The target is a polysaccharide deacetylase from Firehammervirus.

Target sequence: MSEIIMIHEVNDKVLKAVESLDPDSIITFDDGLYTQFHYRSHFALFKRVIFFVNPSIICESSEKQSKEYIQCYNAHKKAFKGCFENYMTLDQIQQISRENMYNFEIGSHSYNHKYFKDSKSLIKDIQDSLDFFENHNIPIKSFCFPYNQDSRKPHFIQAVKLKFKDLDIFGNNRVPIESKF

Starting nanobody, numbered sequentially rather than by an antibody scheme: EVQLVESGGGVVQPGGSLRLSCAASGFTISDYAMYWYRQAAGIERELIAAIYSTGIISYVDSVKGRFTISRDNSENTMYLQMNSLRAEDTGLYYCARRNNFGDLSQLGDDPISWGQGTLVTVSS

Predicted structure:
């Protein structure tokens, strides 16, 4: 049975679990971590693979990028302090969007990856992210709620659908890869 | 020592068929994820098919319905049956194995062992 799988950092447990997934599953990555780019070939044969990224959390250049493994939580702590070394660069994001032989795509994870107070602030942040991707010629067909916030505020789903009719919506409708360990 | 040796490449006309072989030594092929890649001139290697230790098989969209990956565990050999070949299928074909990861505190090299490749040319 196909599922929608949620993945943050990629490690050996993730790569082993992927070997047991139905190829018709949808693979989704959150937060734009560098390990997702580094190991992307291991996900190349799935029906749909979406890398959800935040424009405000992009590594400045390959020279400033850390190639070390890090857990998502610790990467986020560094990002709050202005250090984005554990995230993909814009060039890497654009490379993923151009690898058309695979079913890779870039999706919006909002602009700022906030826990949004109301739907108005969420919609503005989504729009800011879409403007960013358009300015960089990155096609976007999907949005994923930061923090799976749709689980606690399900009315946000309809608000996003009404404003952005052509976006596929992701969030709490996903299975964490950790449940497959 | 892990070794992967591809064979079966050659020249065929469009619409033709070839069967590639990947003879493995130094490990039991059914214990690992095994892959076929191809590389056209001037382009990066493209993953085209996988067979996992679980028996799950997957293909890139461009070869689905035309190519079939399989393995013969008694011969420790993986195959790629290629039917309905097109000019776009021309390239070097590599088999590959996923290696174990090293220390998780640092990212290792790509965990794939490679064969030497076998050339497939589809031409009229």
């Amino acid at each position: 049975m196909s599922e929608i799988i949620m993945i943050h950092e990629v490690n050996d447990k993730v790569l082993k679990a992927v070997e047991s997934l139905d190829p018709d599953s949808i693979i989704t990555f959150d937060d734009g971590l560098y390990t997702q780019f580094h190991y992307r070939s291991h996900f190349a044969l799935f029906k749909r693979v979406i890398f959800f990224v935040n424009p405000s959390i992009i590594c400045e250049s390959s020279e400033k990028q850390s190639k070390e493994y890090i857990q998502c939580y610790n990467a986020h702590k560094k990002a709050f302090k202005g250090c984005f070394e554990n995230y993909m660069t814009l060039d890497q994001i654009q490379q993923i969007s151009r690898e058309n032989m695979y079913n890779f795509e870039i999706g919006s994870h909002s602009y700022n990856h906030k826990y949004f107070k109301d739907s108005k602030s969420l919609i503005k942040d989504i729009q800011d992210s879409l403007d960013f991707f358009e300015n960089h010629n990155i096609p976007i067909k999907s949005f994923c709620f930061p923090y799976n916030q749709d689980s606690r505020k399900p009315h946000f789903i309809q608000a996003v659908k009404l404003k952005f009719k052509d976006l596929d919506i992701f969030g709490n409708n996903r299975v964490p890869i950790e449940s497959k360990f | 020592e892990v070794q992967l040796v591809e064979s079966g490449g050659g020249v065929v006309q469009p619409g033709g068929s070839l069967r590639l072989s990947c003879a493995a030594s130094g490990f039991t092929i059914s214990d690992y994820a095994m892959y076929w890649y191809r590389q056209a001139a001037g382009i990066e290697r493209e993953l085209i098919a996988a067979i996992y230790s679980t028996g799950i098989i997957s293909y890139v969209d461009s070869v689905k319905g035309r190519f079939t990956i399989s393995r013969d565990n008694s011969e420790n050999t993986m195959y790629l049956q290629m039917n309905s070949l097109r000019a776009e299928d021309t390239g070097l074909y590599y088999c590959a194995r996923r290696n174990n990861f090293g220390d998780l505190s640092q990212l290792g090299d790509d965990p794939i062992s490679w064969g030497q490749g076998t050339l497939v040319t589809v031409s009229s």

The structures and binding effects here are computed rather than measured, and may be mistaken.

## Round 1: R98Y and F101P

With R98Y and F101P together in CDR3, the nanobody is predicted to bind much more weakly. In the starting design, R98 forms a salt bridge with target E19 and lies against target H42, while F101 covers target D12, L15 and Y39. The double mutant cannot be placed reliably on the target. Losing the charge, losing the phenyl ring or constraining the loop with proline could each be responsible. The start remains the current lead.

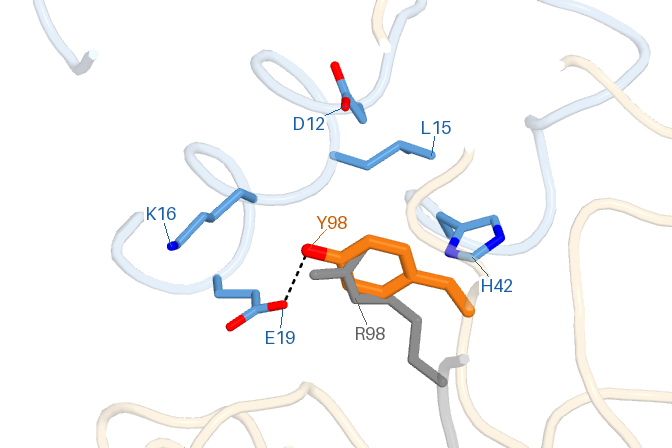
R98Y, with the old side chain in gray, the new one in orange, and target D12, L15, K16, E19 and H42 in blue. Throughout, dashed lines are the polar contacts of just the one model drawn; the discussion ignores those that don't recur across predictions.

## Round 2: G108L and P111I

Further along CDR3, G108L and P111I make predicted binding much stronger. The proline touched target Y39, and the isoleucine reaches target H42 as well. L108, like the glycine before it, only grazes target H38 and Y39. Better nonpolar packing at 111 is a plausible explanation, but replacing a glycine and a proline also changes the shapes the loop can adopt, and neither mutation is tested alone. Both are carried forward.

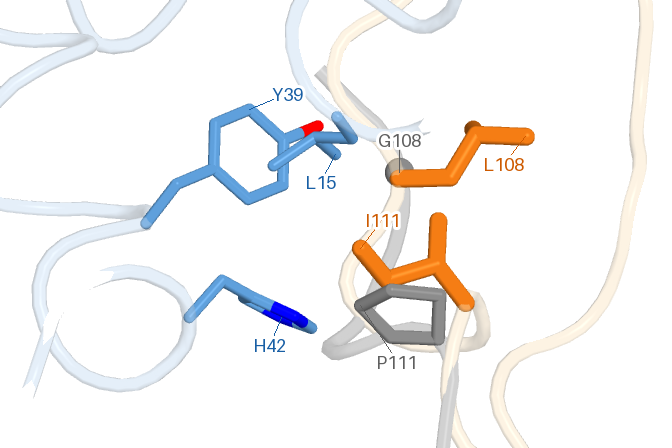
P111I and G108L, shown with target L15, Y39 and H42.

## Round 3: S58A

The CDR2 mutation S58A outperforms the current lead in silico and is kept. Serine and alanine both rest against target P23 and L45, so the neighbors are unchanged. Both neighbors are nonpolar, and removing the hydroxyl probably avoids the cost of burying a polar group against them.

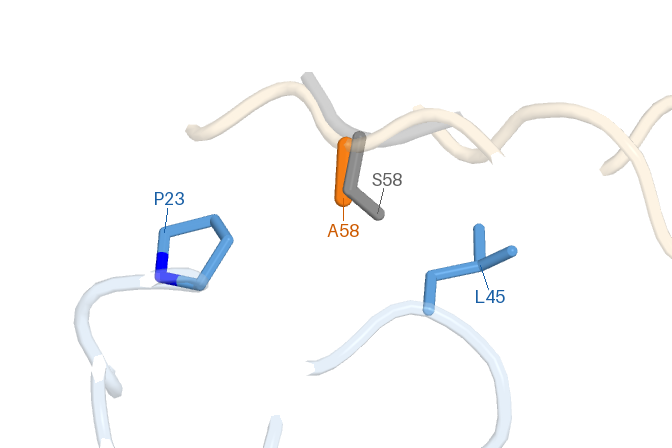
S58A beside target P23 and L45.

## Round 4: Y35N and L104Y

Predicted binding is much weaker with Y35N in CDR1 and L104Y in CDR3, and neither is kept. Y35 made a hydrogen bond to target H42, whereas the shorter asparagine finds no lasting partner. L104 lay against target N11, while the tyrosine only brushes target D12. The salt bridge that binder R98 makes with target D12 in the current lead also disappears. Either mutation could be behind the loss.

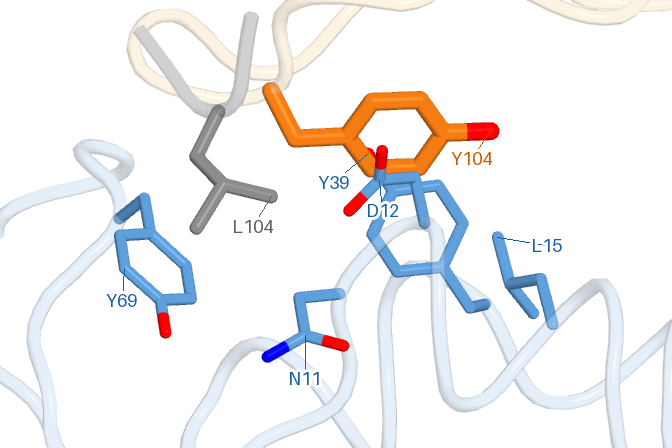
L104Y with target N11, D12, L15, Y39 and Y69.

## Round 5: Y52L and L108D

Combining Y52L in CDR2 with L108D in CDR3 gives a variant that underperforms badly in silico. In the current lead, Y52 leans on target E19, and L108 now sits against target H38 and K67. No convincing complex emerges for the mutant. Leucine may be a poor substitute for the flat ring, or aspartate may be costly to bury, but the two effects cannot be separated. Both mutations are dropped.

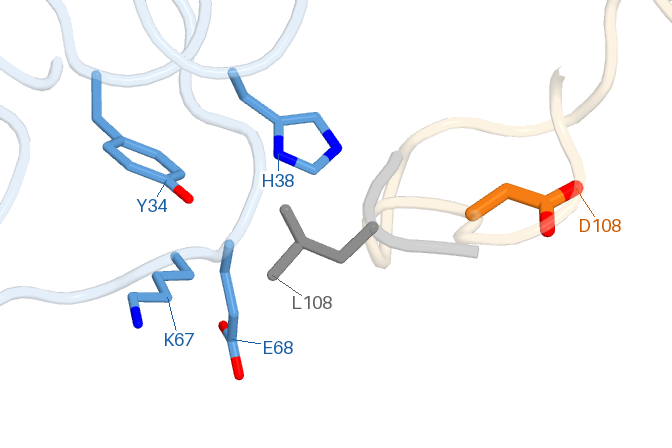
L108D with target Y34, H38, K67 and E68.

## Round 6: R98Y and I111V

The CDR3 pair R98Y and I111V is predicted to bind more weakly and is set aside. Y98 stays against target H42 but gives up the arginine's salt bridges to target D12 and E19 and its contact with target L15. I111 was seated on target L15 and Y39, while valine, a carbon shorter, only skims target H38, Y39 and H42. Both positions lose interactions, so both may contribute.

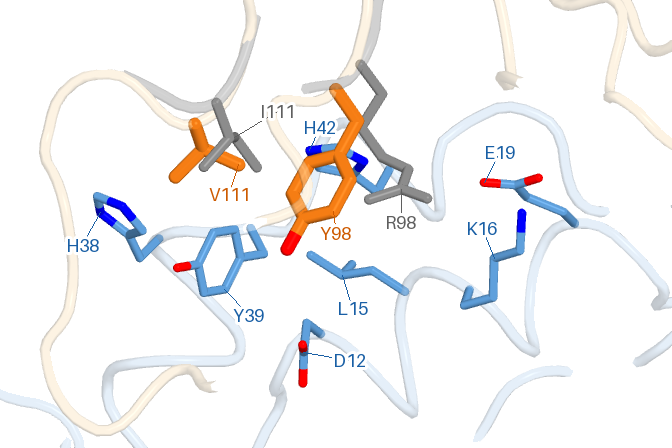
R98Y and I111V among target residues including D12, L15, E19, Y39 and H42.

## Round 7: Y59T and R98S

Y59T in CDR2 and R98S in CDR3 together weaken predicted binding greatly, so the current lead stands. The mutant has no dependable binding mode to inspect. Y59 was only at the edge of target L45, whereas R98 paired with target D12 and E19, which a short, neutral serine could hardly mimic. That makes R98S the likelier cause, although Y59 might also support the nanobody's own structure.

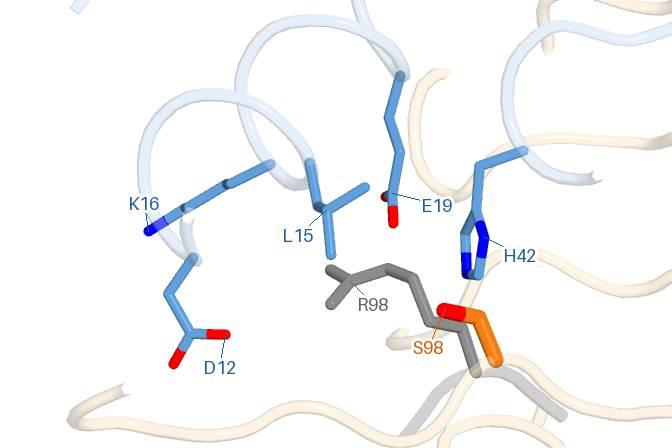
R98S with target D12, L15, K16, E19 and H42.

## Round 8: Y35T

On its own, Y35T in CDR1 is predicted to bind much more weakly and is not kept. The hydrogen bond to target H42 goes, and threonine makes no consistent contact in its place. Binder A33 leaves target E19, while binder R98 gains hydrogen bonds to target H42 and the backbone of target S41. Those gains evidently do not make up for the tyrosine, though this round cannot say whether its hydroxyl or its bulk matters more.

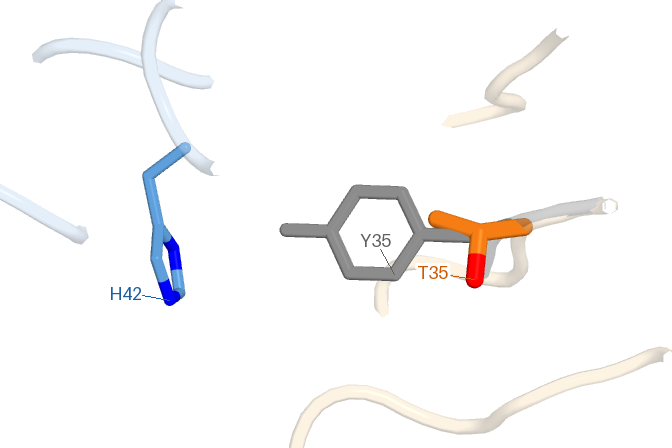
Y35T and target H42.

## Round 9: I56V

Trimming CDR2 with I56V makes predicted binding weaker. Isoleucine spans target S20 and P23, but valine reaches only the proline, and binder T54 loses its contact with target S20 too. The two side chains are chemically alike, so the extra carbon seems to matter for filling this spot. Isoleucine stays.

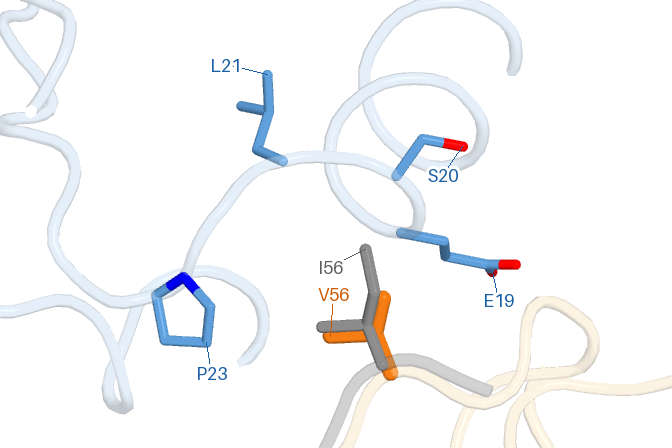
I56V next to target E19, S20, L21 and P23.

## Round 10: A58L

A58L, also in CDR2, underperforms the current lead by a wide margin in silico. Leucine keeps the contacts with target P23 and L45 and adds target F46. Elsewhere, however, binder A33, E46 and T54 lose their packing against target E19, M101 and S20, respectively. The larger side chain probably shifts the whole nanobody on the surface, costing more than it gains locally. Alanine is retained.

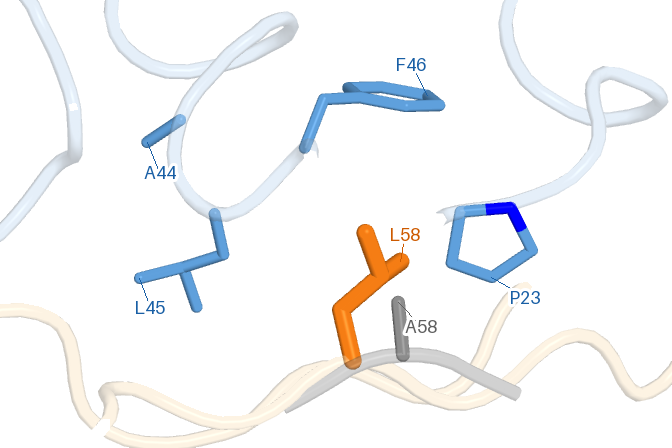
A58L with target P23, A44, L45 and F46.

## Round 11: Y35L

With Y35L in CDR1, the nanobody is predicted to bind more tightly, and this variant becomes the current lead. Leucine loses the hydrogen bond to target H42 and has no persistent target contact of its own. Meanwhile, binder R98 gains a hydrogen bond to the backbone of target S41, and binder F101 settles against target L15 and H42.

Much of this also happened with threonine, so the contacts do not fully explain the opposite outcomes. The tyrosine's hydrogen bond appears dispensable. A sizeable hydrophobic side chain may be what counts, perhaps as a support for CDR3.

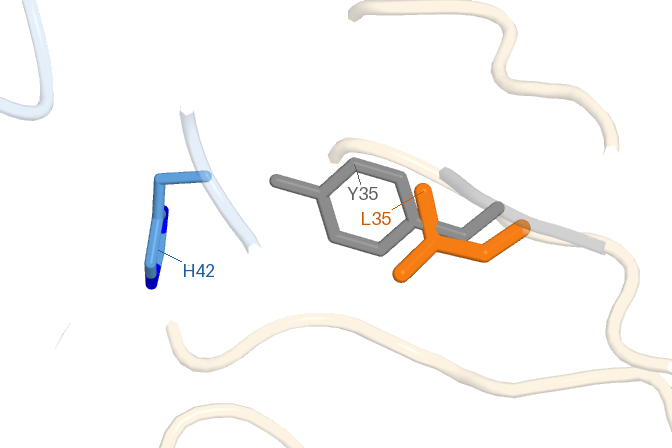
Y35L and target H42.

## Round 12: L107Y

Predicted binding is weaker after L107Y in CDR3, and the mutation is dropped. Leucine nestles among target Y34, H38, Y39, K67, E68 and Y69, where a helix meets a loop. Tyrosine holds none of these contacts steadily, and the backbone hydrogen bond between binder L108 and target Y39 goes too. Despite its aromatic lining, the pocket seems unable to accommodate a longer, rigid side chain.

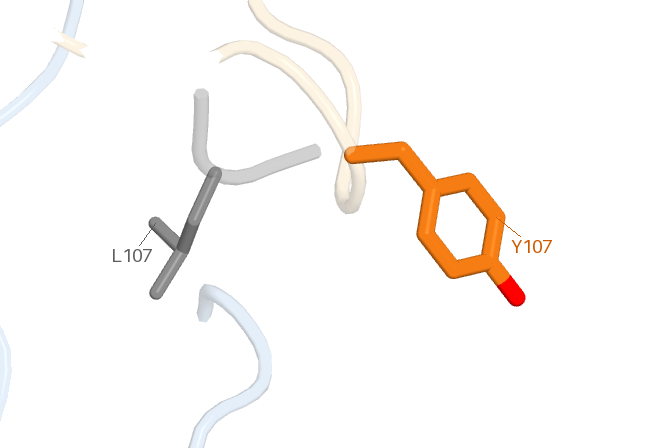
L107Y, with the old binder laid onto the new pose and no target residue near enough to draw.

## Round 13: L104F

L104F in CDR3 leaves predicted binding essentially unchanged. Phenylalanine keeps the leucine's contacts with target N11 and D12 and extends to target L15, but binder F101 comes away from target L15 and H42. The two rings may be competing for the same patch, with no net gain. The current lead keeps L104.

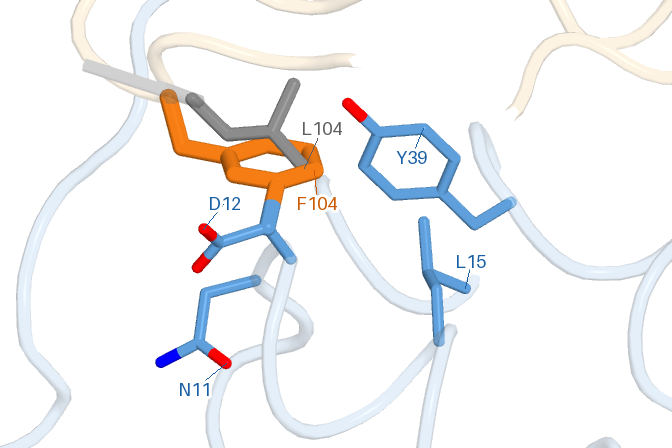
L104F with target N11, D12, L15 and Y39.

## Round 14: I56K

The CDR2 variant I56K is predicted to bind far more weakly and is discarded. Lysine still touches target S20 and forms a hydrogen bond to its backbone, but it abandons target P23. Binder T54 also loses its hydrogen bond to the backbone of target E19. Taken with the valine result, this suggests that position 56 needs a nonpolar side chain that covers both target S20 and P23.

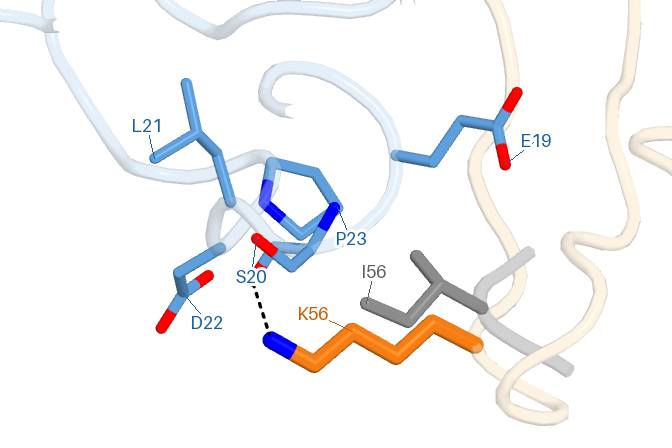
I56K along the target stretch from E19 to P23.

## Round 15: Y52R and R98Y

Together, Y52R in CDR2 and R98Y in CDR3 underperform in silico, and neither is adopted. R52 stays against target E19, adding a salt bridge to it and a hydrogen bond to the backbone of target H42. Y98 preserves the arginine's contacts with target H42 and the backbone of target S41. The cost may lie elsewhere, since binder E46, D61 and F101 lose their interactions with target Y102, N103 and H42, respectively.

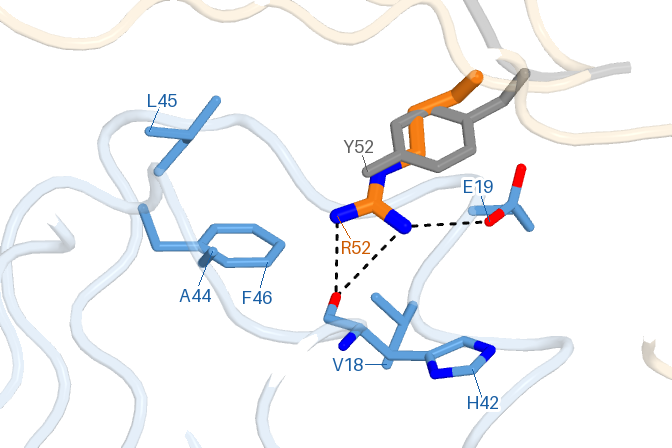
Y52R with target residues including E19, H42 and L45.

## Round 16: R98Y

R98Y alone makes predicted binding much weaker, so arginine stays. Either side chain touches target H42 and bonds to the backbone of target S41, so the local contacts explain little. Further off, binder F101 leaves target L15 and H42, and binder V60 leaves target Y102.

Arginine has no salt bridge in the current lead's model, but its charge may still suit a surface bearing target D12 and E19. The milder loss in round 15 fits that idea, since Y52R there puts a positive charge back beside target E19.

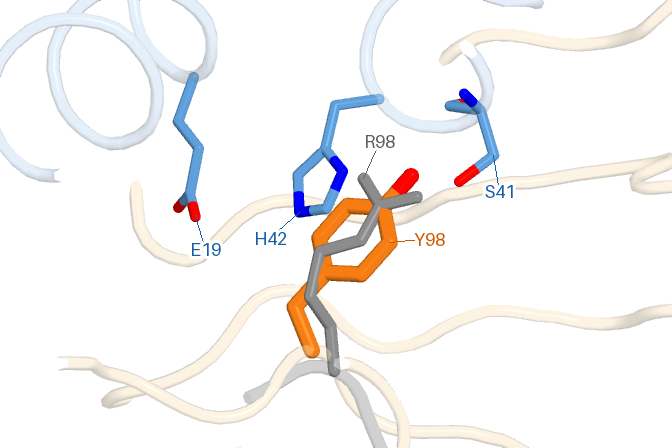
R98Y with target E19, S41 and H42.

## Round 17: L108S

In silico, the CDR3 mutation L108S performs on a par with the current lead, and leucine is left in place. Both residues form hydrogen bonds to target H38 and Y39 through the backbone, which would explain why the side chain can be swapped. This hints that P111I mattered more in round 2, although simply replacing the glycine at 108 may also have helped.

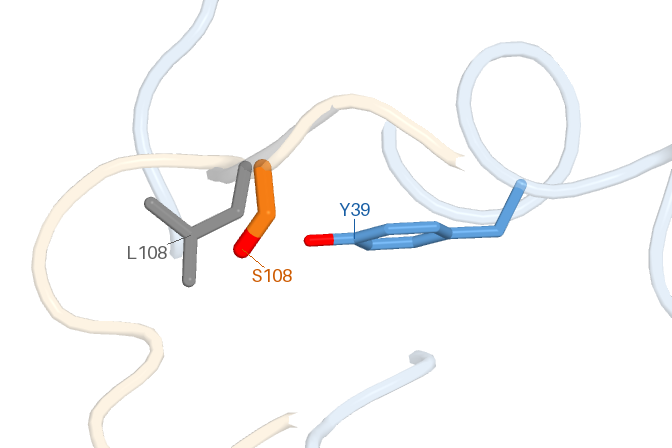
L108S beside target Y39.

## Round 18: T54D

With T54D in CDR2, predicted binding is far weaker, and the mutation is rejected. Threonine makes a hydrogen bond to the backbone of target E19, while the mutant yields no trustworthy complex. A charged aspartate cannot donate a hydrogen bond as the hydroxyl can, and it would bring a negative charge close to that glutamate. Either effect could account for the loss.

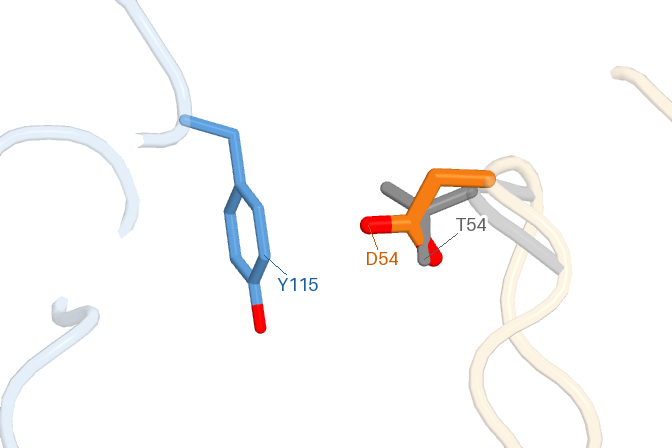
T54D, with the old binder laid onto the new pose and target Y115 drawn.

## The final design

The best design of the series carries Y35L, S58A, G108L and P111I. It is predicted to bind much more tightly than the start, and its interface is modelled with confidence.

Final sequence: EVQLVESGGGVVQPGGSLRLSCAASGFTISDYAMLWYRQAAGIERELIAAIYSTGIIAYVDSVKGRFTISRDNSENTMYLQMNSLRAEDTGLYYCARRNNFGDLSQLLDDIISWGQGTLVTVSS

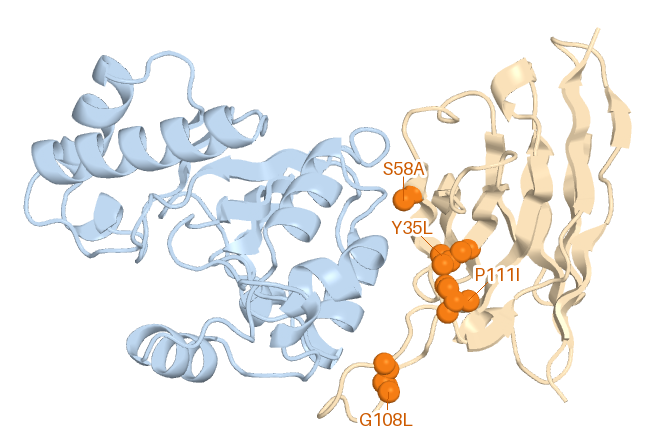
The whole final complex, with the target in pale blue, the binder in pale orange and the side chains that differ from the start as orange spheres.

## What the target wants

In CDR3, the predictions favor well-fitted hydrophobic side chains alongside a positive charge. Binder L107 fills the pocket around target Y34, Y39 and Y69, F101 covers target D12, L15 and H42, and R98 lies by target S41 and H42. Every variant lacking that arginine underperforms, and so does tyrosine at 107. Binder position 104 accepts leucine or phenylalanine, and 108 accepts leucine or serine. F101 and I111 look worth keeping, though both were changed only in pairs, and I111 is not a clear contact in the final model.

In CDR2, the predictions favor a neutral hydrogen bond donor at 54 for the backbone of target E19, isoleucine at 56 across target S20 and P23, and a small nonpolar residue at 58 against target P23 and L45. They argue against an acid at 54, a shorter or charged residue at 56, and bulk at 58. In CDR1, position 35 does best with leucine and poorly with a small polar residue, even though the leucine has no stable contact with the target.

Framework residues E46, L47, V60 and D61 complete the modelled interface against target L45, Y102 and N103, but were never varied. Across the site, the predictions favor preserving the fit of the whole surface over adding a local contact that disturbs it.